The antibody covered a largely helical, partly hydrophobic surface of a Cro/CI family transcriptional regulator from Xanthomonadales, along with the loop at its N-terminus. Every structure and binding outcome described here came from computation, with nothing measured in the laboratory.

Target sequence: MDIHPITKAEAIAAYGGNASALARALGITPSAIYQWPEGPVAEVHALKLRFVLKPDVFGQMGQGTGSEAA

Starting antibody Fv: VH: EVQLVESGGGLVQPGGSLRLSCAASGFTSDVYSEHWVRQAPGKGLEWVARILADGSGIRYADSVKGRFTISADTSKNTAYLQMNSLRAEDTAVYYCSRIEVEEYSLAQVWGQGTLVTVSS VL: DIQMTQSPSSLSASVGDRVTITCRASQDVGSYLAWYQQKPGKAPKLLIYSYDTLASGVPSRFSGSRSGTDFTLTISSLQPEDFATYYCQQMYSSPWTFGQGTKVEIK

Computed backbone of the complex, before any changes:
Amino acid sequence: MDIHPITKAEAIAAYGGNASALARALGITPSAIYQWPEGPVAEVHALKLRFVLKPDVFGQMGQGTGSEAA
Amino acid sequence: EVQLVESGGGLVQPGGSLRLSCAASGFTSDVYSEHWVRQAPGKGLEWVARILADGSGIRYADSVKGRFTISADTSKNTAYLQMNSLRAEDTAVYYCSRIEVEEYSLAQVWGQGTLVTVSS
Amino acid sequence: DIQMTQSPSSLSASVGDRVTITCRASQDVGSYLAWYQQKPGKAPKLLIYSYDTLASGVPSRFSGSRSGTDFTLTISSLQPEDFATYYCQQMYSSPWTFGQGTKVEIK
């Protein structure tokens, strides 16, 4: 499966750097996000972000290019 | 038991208006996207519009842009498609569909469809 | 808009046959492709998302694959209940366009 992983940094950036906003959207606590390791988020969160929460951001991310991070 | 039920279809003259409703029941998640997809008689599927659960992320197909408006009333668990300036080519069965994440997989539920006929 | 072109438009096959349906995107859609099954008079049903991930409850005889912008739905051993029309849909960029459909008839 060749899906670009959504990283912790990318997920937080999609919410303007606001981890609390991301947490509310995902239905988890900000503390849980703080404890995430750097790198790819868990698949359940990636599915929510990609298809339900931010499809215009993560549907167009492409395969690891920085130019799509706007 | 989750369910989507479309209503509001019917016969309307060209240039007329119609409002479709998509009533949701049995869903427990506040994290979803709502879509309208239509199918002209004997034809394929055409994606029409999307709205996200928070009311953001509204997008339309070019064929309906400027004429159709998608909205939602979360207090009634209902999404709407306001269709104005209707044309014969808008004749179709209109389905609503909800995409959500259930456990570790994508889940998609569809309604039964409501028929819109635009004819003189 | 991204065009999705399916082939063939229709096919006939026997129970037990391997069936392959192709969907080509007019531009790169990454992995964001879904496959649907629709039976006459019914709403579509999601089969596969992210090009190769089976939706819950979908039999393992269904599978998806990708080569660049070409996507393939495979039914490894066709069953009588698989008589239907199949659609692909890209979920990469709005509008989330569908292919024109492939009708599978069982002989």

Residues are numbered sequentially along the heavy chain (HC) and light chain (LC), and those without a chain label belong to the target. Each mutant was compared with the parent, the best design up to that point.

The first mutant, LC S31T, changed a CDR-L1 serine that rested against Ile3. Predicted affinity was essentially unchanged. Threonine kept that contact, so its extra methyl group apparently added little, and LC Tyr32 lost a hydrogen bond to the Phe58 backbone without evident cost.

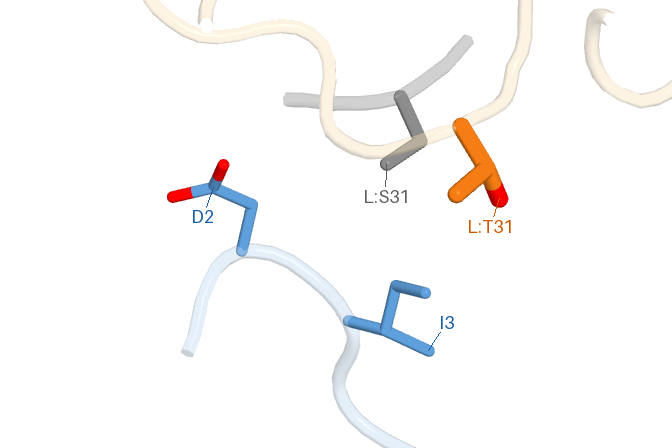
LC S31T is shown near Asp2 and Ile3, with the old side chain gray, the new one orange and target residues blue. Dashes in these pictures mark polar contacts in a single prediction; the text counts only contacts that most of the models share.

In CDR-L2, LC T53F replaced a threonine that only grazed Met1. It brought neither a predicted gain nor a loss. The ring did settle against Met1, but a chain terminus is often mobile and may offer little reward for packing.

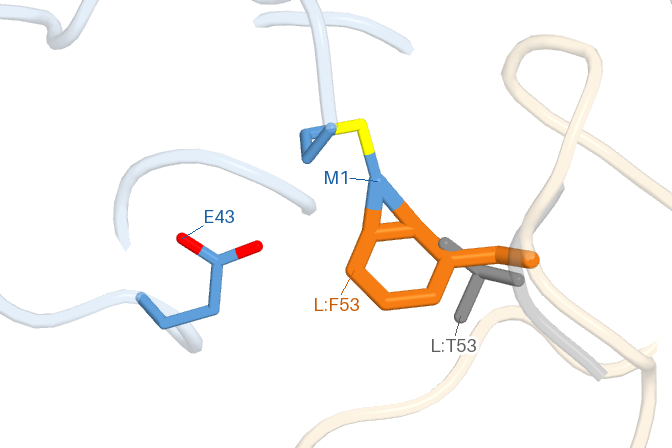
LC T53F is shown with Met1 and Glu43.

LC Tyr92, in CDR-L3, lay against Gly59 and Gln60 before the change Y92L. This mutant was expected to bind much like the parent. Leucine kept Gly59 and gave up Gln60, suggesting that the longer reach of tyrosine was dispensable.

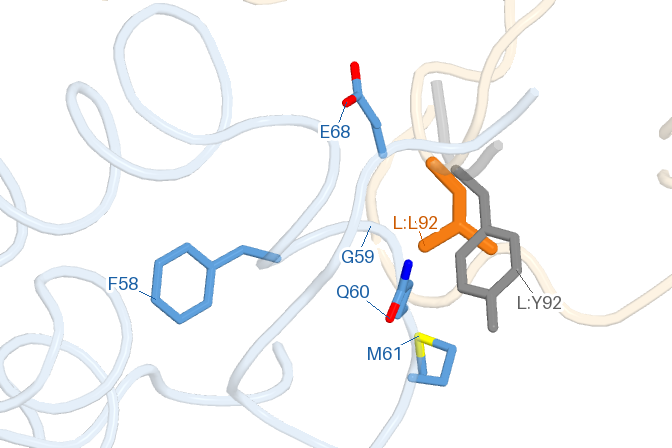
LC Y92L is shown beside Phe58, Gly59, Gln60 and Met61.

LC T53S shortened the threonine that brushed Met1. The predicted effect was neutral. Serine made no lasting target contact, and with larger and smaller side chains faring alike, the position seemed to contribute little.

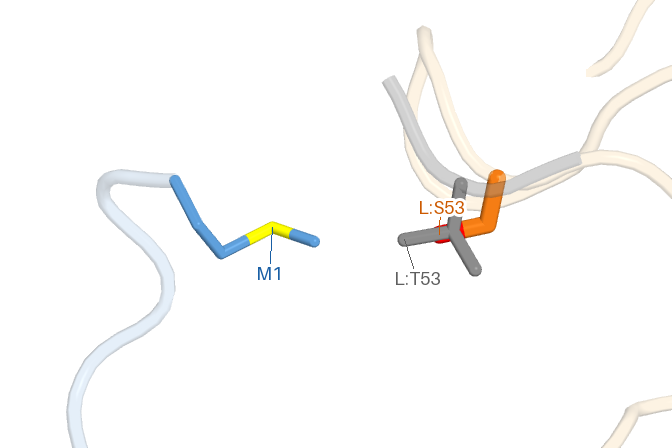
LC T53S is shown next to Met1.

HC L52N put a polar amide in place of a CDR-H2 leucine that packed against Pro55. The result was a large predicted gain, and this mutant became the parent. HC Asn52 lay against Leu53 and hydrogen-bonded to its backbone. HC Arg50 traded its salt bridge with Asp56 for a hydrogen bond to the Val52 backbone and packing on Pro55. HC Val31 shifted from Val52 to Leu26, while LC Ser31 left Ile3. Backbone groups at a helical turn can have unmet hydrogen-bonding capacity, and satisfying them probably seated the antibody better.

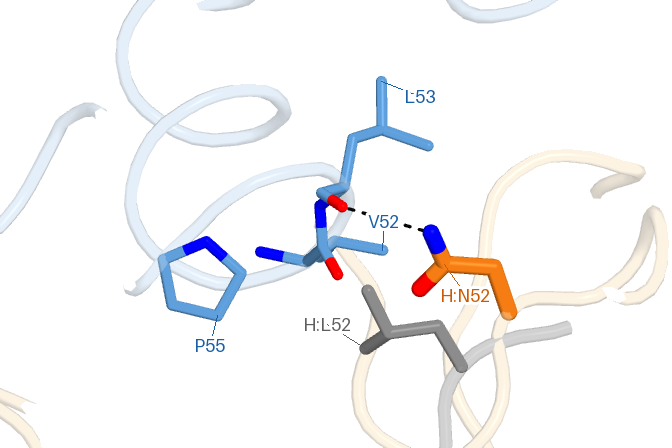
HC L52N is shown with Val52, Leu53 and Pro55.

LC Y51M changed a CDR-L2 tyrosine that had touched Met1 in the starting design but had no persistent contact in the new parent. Modelled affinity stayed level. Methionine found no partner either, which likely explains the indifference.

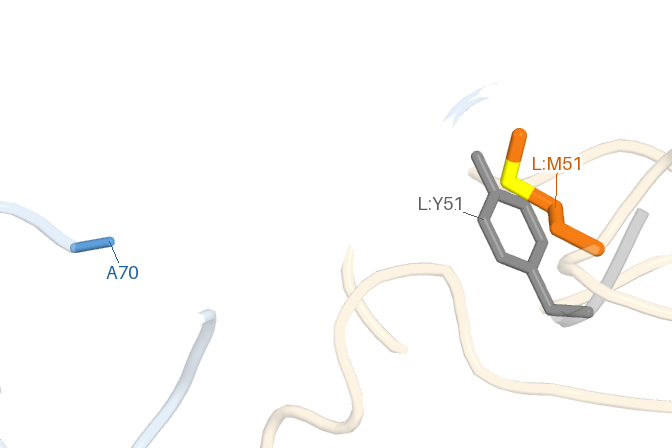
LC Y51M is shown near Ala70.

HC S33T added a methyl group to a CDR-H1 serine in light contact with Phe51 and Val52. This change was expected to reduce affinity sharply. Threonine pressed against Val52, while HC Asn52 lost its packing on Leu53 and LC Tyr32 lost Gly59. The branched side chain may have acted as a wedge where there was room only for something small.

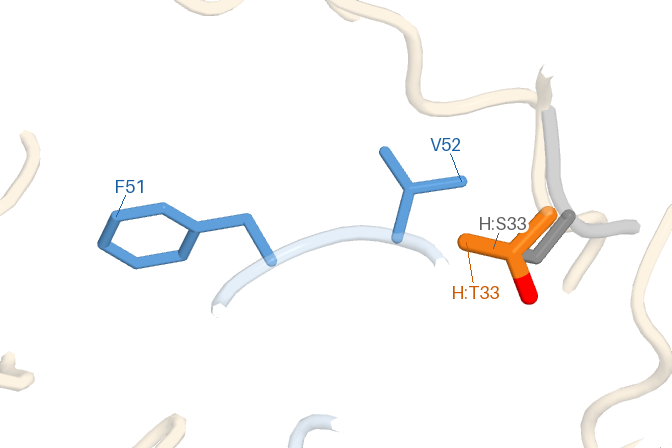
HC S33T is shown facing Phe51 and Val52.

In CDR-H3, HC V101L lengthened a valine that sat against Leu47 and Lys48. A large predicted loss followed. Leucine kept both contacts and reached Val44, and LC Trp96 gained Asp56, but LC Met91 came off Phe51 and LC Ser94 lost a hydrogen bond to Asp56. The extra length plausibly displaced the antibody from the helix, at a cost the added contacts could not repay.

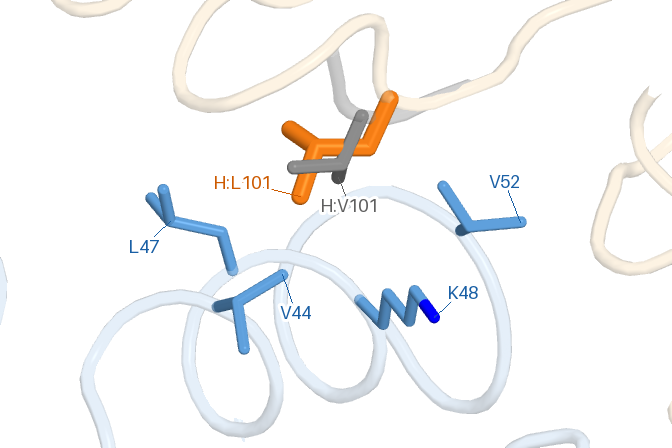
HC V101L is shown with Val44, Leu47, Lys48 and Val52.

Further along that loop, HC Y104P replaced a tyrosine that packed against Val44. It made no appreciable difference to predicted affinity. Proline only skimmed Glu43 and Leu47, implying that the aromatic contact was not essential.

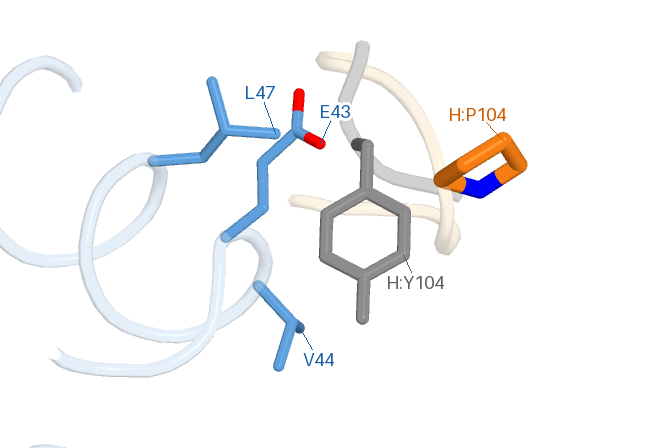
HC Y104P is shown near Glu43, Val44 and Leu47.

HC Y104S exchanged the same tyrosine, with its Val44 contact, for serine. This mutant was expected to enhance affinity and became the parent, carrying HC L52N with it. Serine made only glancing contact with Glu43, Val44 and Leu47, and LC Ser31 gained packing against Asp2. These contacts do not readily explain the gain. Since proline also removed the ring without helping, serine's polarity or greater backbone freedom may have mattered.

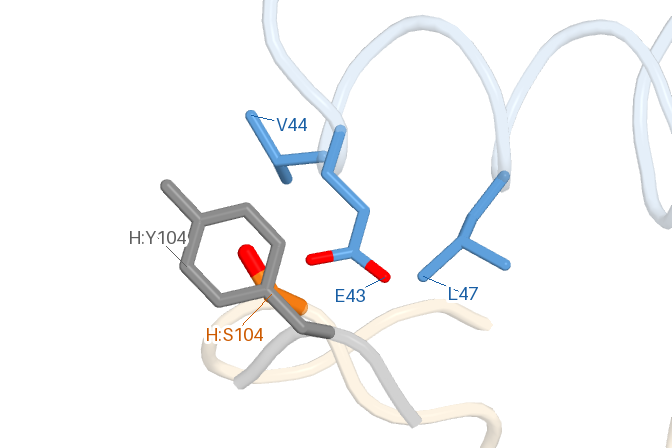
HC Y104S is shown near Glu43, Val44 and Leu47.

HC I99L moved the branch point of a CDR-H3 side chain that lightly touched Phe51 and Val52. Predicted binding held steady. Leucine packed more fully against Phe51, but other antibody residues already covered that ring, perhaps leaving little to gain.

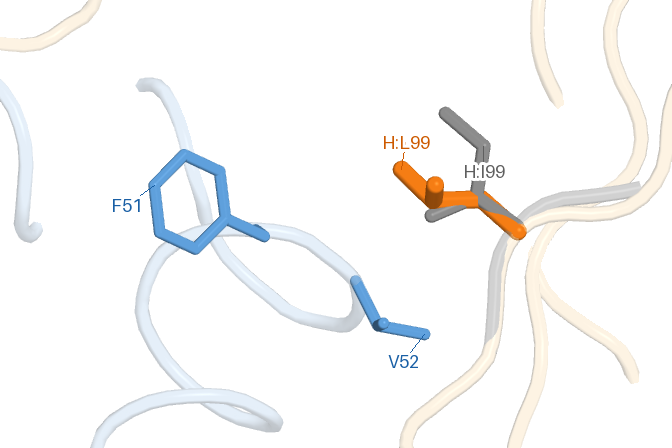
HC I99L is shown beside Phe51 and Val52.

HC N52L restored leucine in place of the asparagine that packed against Leu53 and bonded to its backbone. The reversal produced a large predicted loss. Leucine returned to Pro55, and HC Val31 moved from Leu26 back to Val52. HC Arg50 regained its Asp56 salt bridge but surrendered Pro55 and the Val52 backbone bond, while HC Ser104 packed against Val44. Seen in both directions, the exchange suggested that the arrangement built on backbone hydrogen bonds was worth more than the one with the salt bridge.

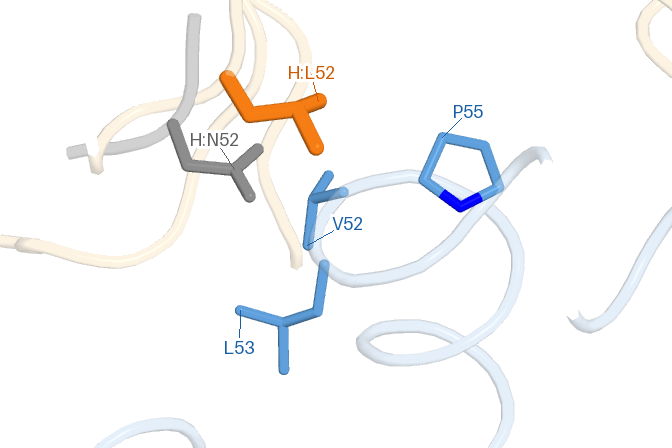
HC N52L is shown with Val52, Leu53 and Pro55.

HC E34I removed the charge from a CDR-H1 residue with no stable target contact. The mutant was predicted to be on a par with the parent. Isoleucine also stayed clear of the target, yet new packing appeared between HC Ser33 and Val52, LC Tyr49 and Phe51, and LC Trp96 and Asp56. LC Ser31 lost its packing on Asp2, and LC Ser94 its hydrogen bonds to Asp56. These indirect shifts may have cancelled out.

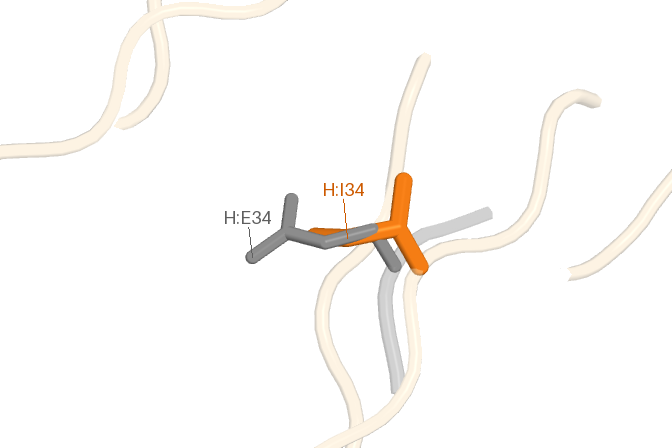
HC E34I is shown with no target residue close enough to draw.

LC G30S gave a side chain to a CDR-L1 glycine at the fringe of Gln63. No shift in affinity was predicted. Serine held no regular contact, and although LC Tyr51 gained a hydrogen bond to Asp2, such an exposed bond may do little better than water.

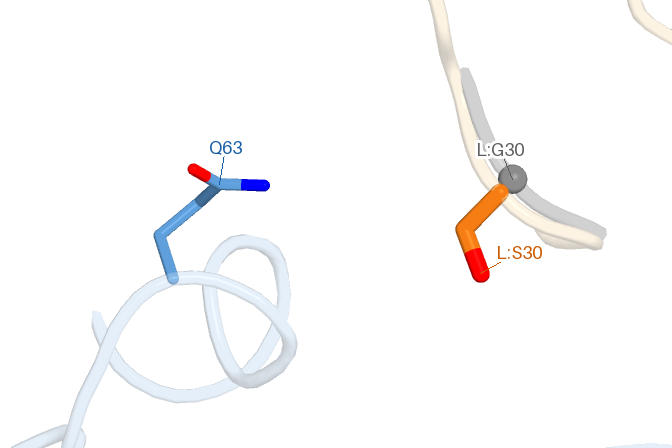
LC G30S is shown next to Gln63.

Nearby, LC D28L made a hydrophobic residue of an aspartate that also just reached Gln63. Expected affinity remained about the same. Leucine did not engage the target, presumably because this edge offered it no nonpolar pocket.

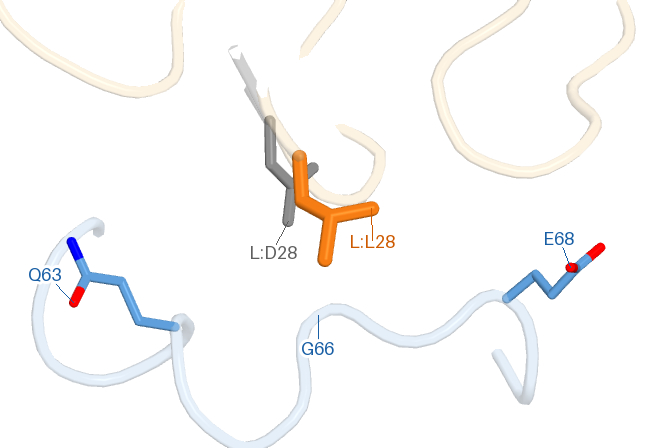
LC D28L is shown near Gln63, Gly66 and Glu68.

LC Y32F removed the hydroxyl from a CDR-L1 tyrosine that hydrogen-bonded to the target's Arg50 and packed against that residue, Phe51 and Gly59. The change was neutral for predicted affinity. Phenylalanine preserved the packing without the hydrogen bond, while LC Ser31 lost its hold on Asp2 and LC Tyr49 left Met1. The hydroxyl and those N-terminal contacts therefore appeared expendable.

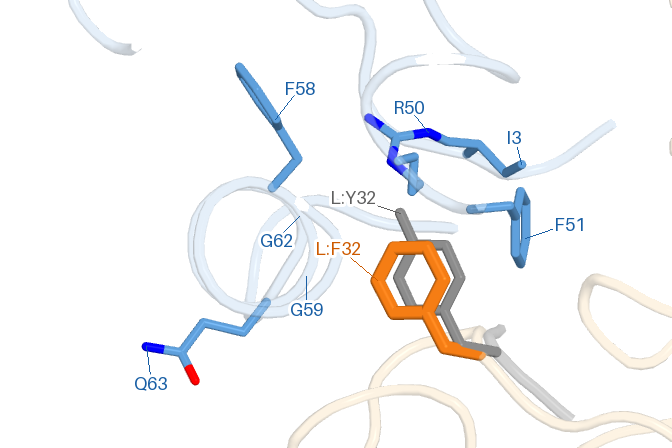
LC Y32F is shown among Ile3, Arg50, Phe51, Phe58 and Gly59.

The best design overall was HC L52N/Y104S, with a confidently modelled interface and a large predicted gain over the starting antibody.

Its sequences were: VH: EVQLVESGGGLVQPGGSLRLSCAASGFTSDVYSEHWVRQAPGKGLEWVARINADGSGIRYADSVKGRFTISADTSKNTAYLQMNSLRAEDTAVYYCSRIEVEESSLAQVWGQGTLVTVSS VL: DIQMTQSPSSLSASVGDRVTITCRASQDVGSYLAWYQQKPGKAPKLLIYSYDTLASGVPSRFSGSRSGTDFTLTISSLQPEDFATYYCQQMYSSPWTFGQGTKVEIK

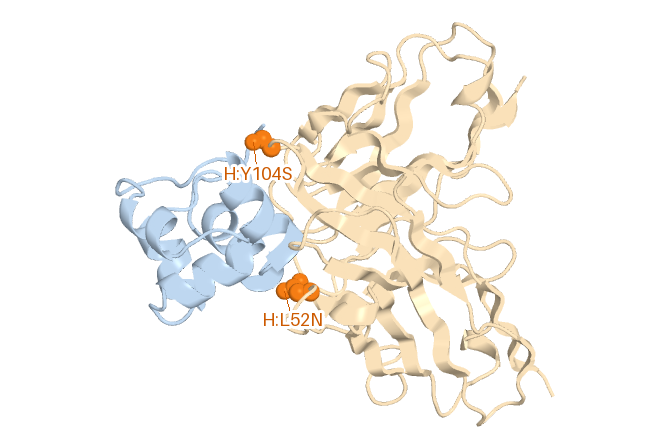
The final complex is shown with the target pale blue, the antibody pale orange and the side chains at HC L52N/Y104S as orange spheres.

For this target, the predictions favored a close fit to the helical surface from Leu47 to Gly59, anchored by hydrogen bonds to its backbone. The clearest preference was for asparagine over leucine at HC position 52, bonding to Leu53 and accompanied by HC Arg50 bonding to Val52. Nonpolar contact came from HC Val101 on Leu47 and Lys48, HC Val31 on Leu26 and Leu53, LC Trp96 on Pro55, and HC Leu106, LC Met91 and LC Tyr32 around Phe51. Either tyrosine or phenylalanine served at LC position 32. HC Arg59 formed a salt bridge with Asp56, though it and several of the packing residues were never varied.

The predictions also favored compact side chains: serine at HC positions 33 and 104, and valine at HC position 101. They argued most strongly against restoring leucine at HC position 52 or adding bulk at HC positions 33 and 101, where a single extra carbon brought a large predicted loss. Light-chain changes facing the target's N-terminus or the Gln60 to Gln63 edge were tolerated but offered no predicted benefit.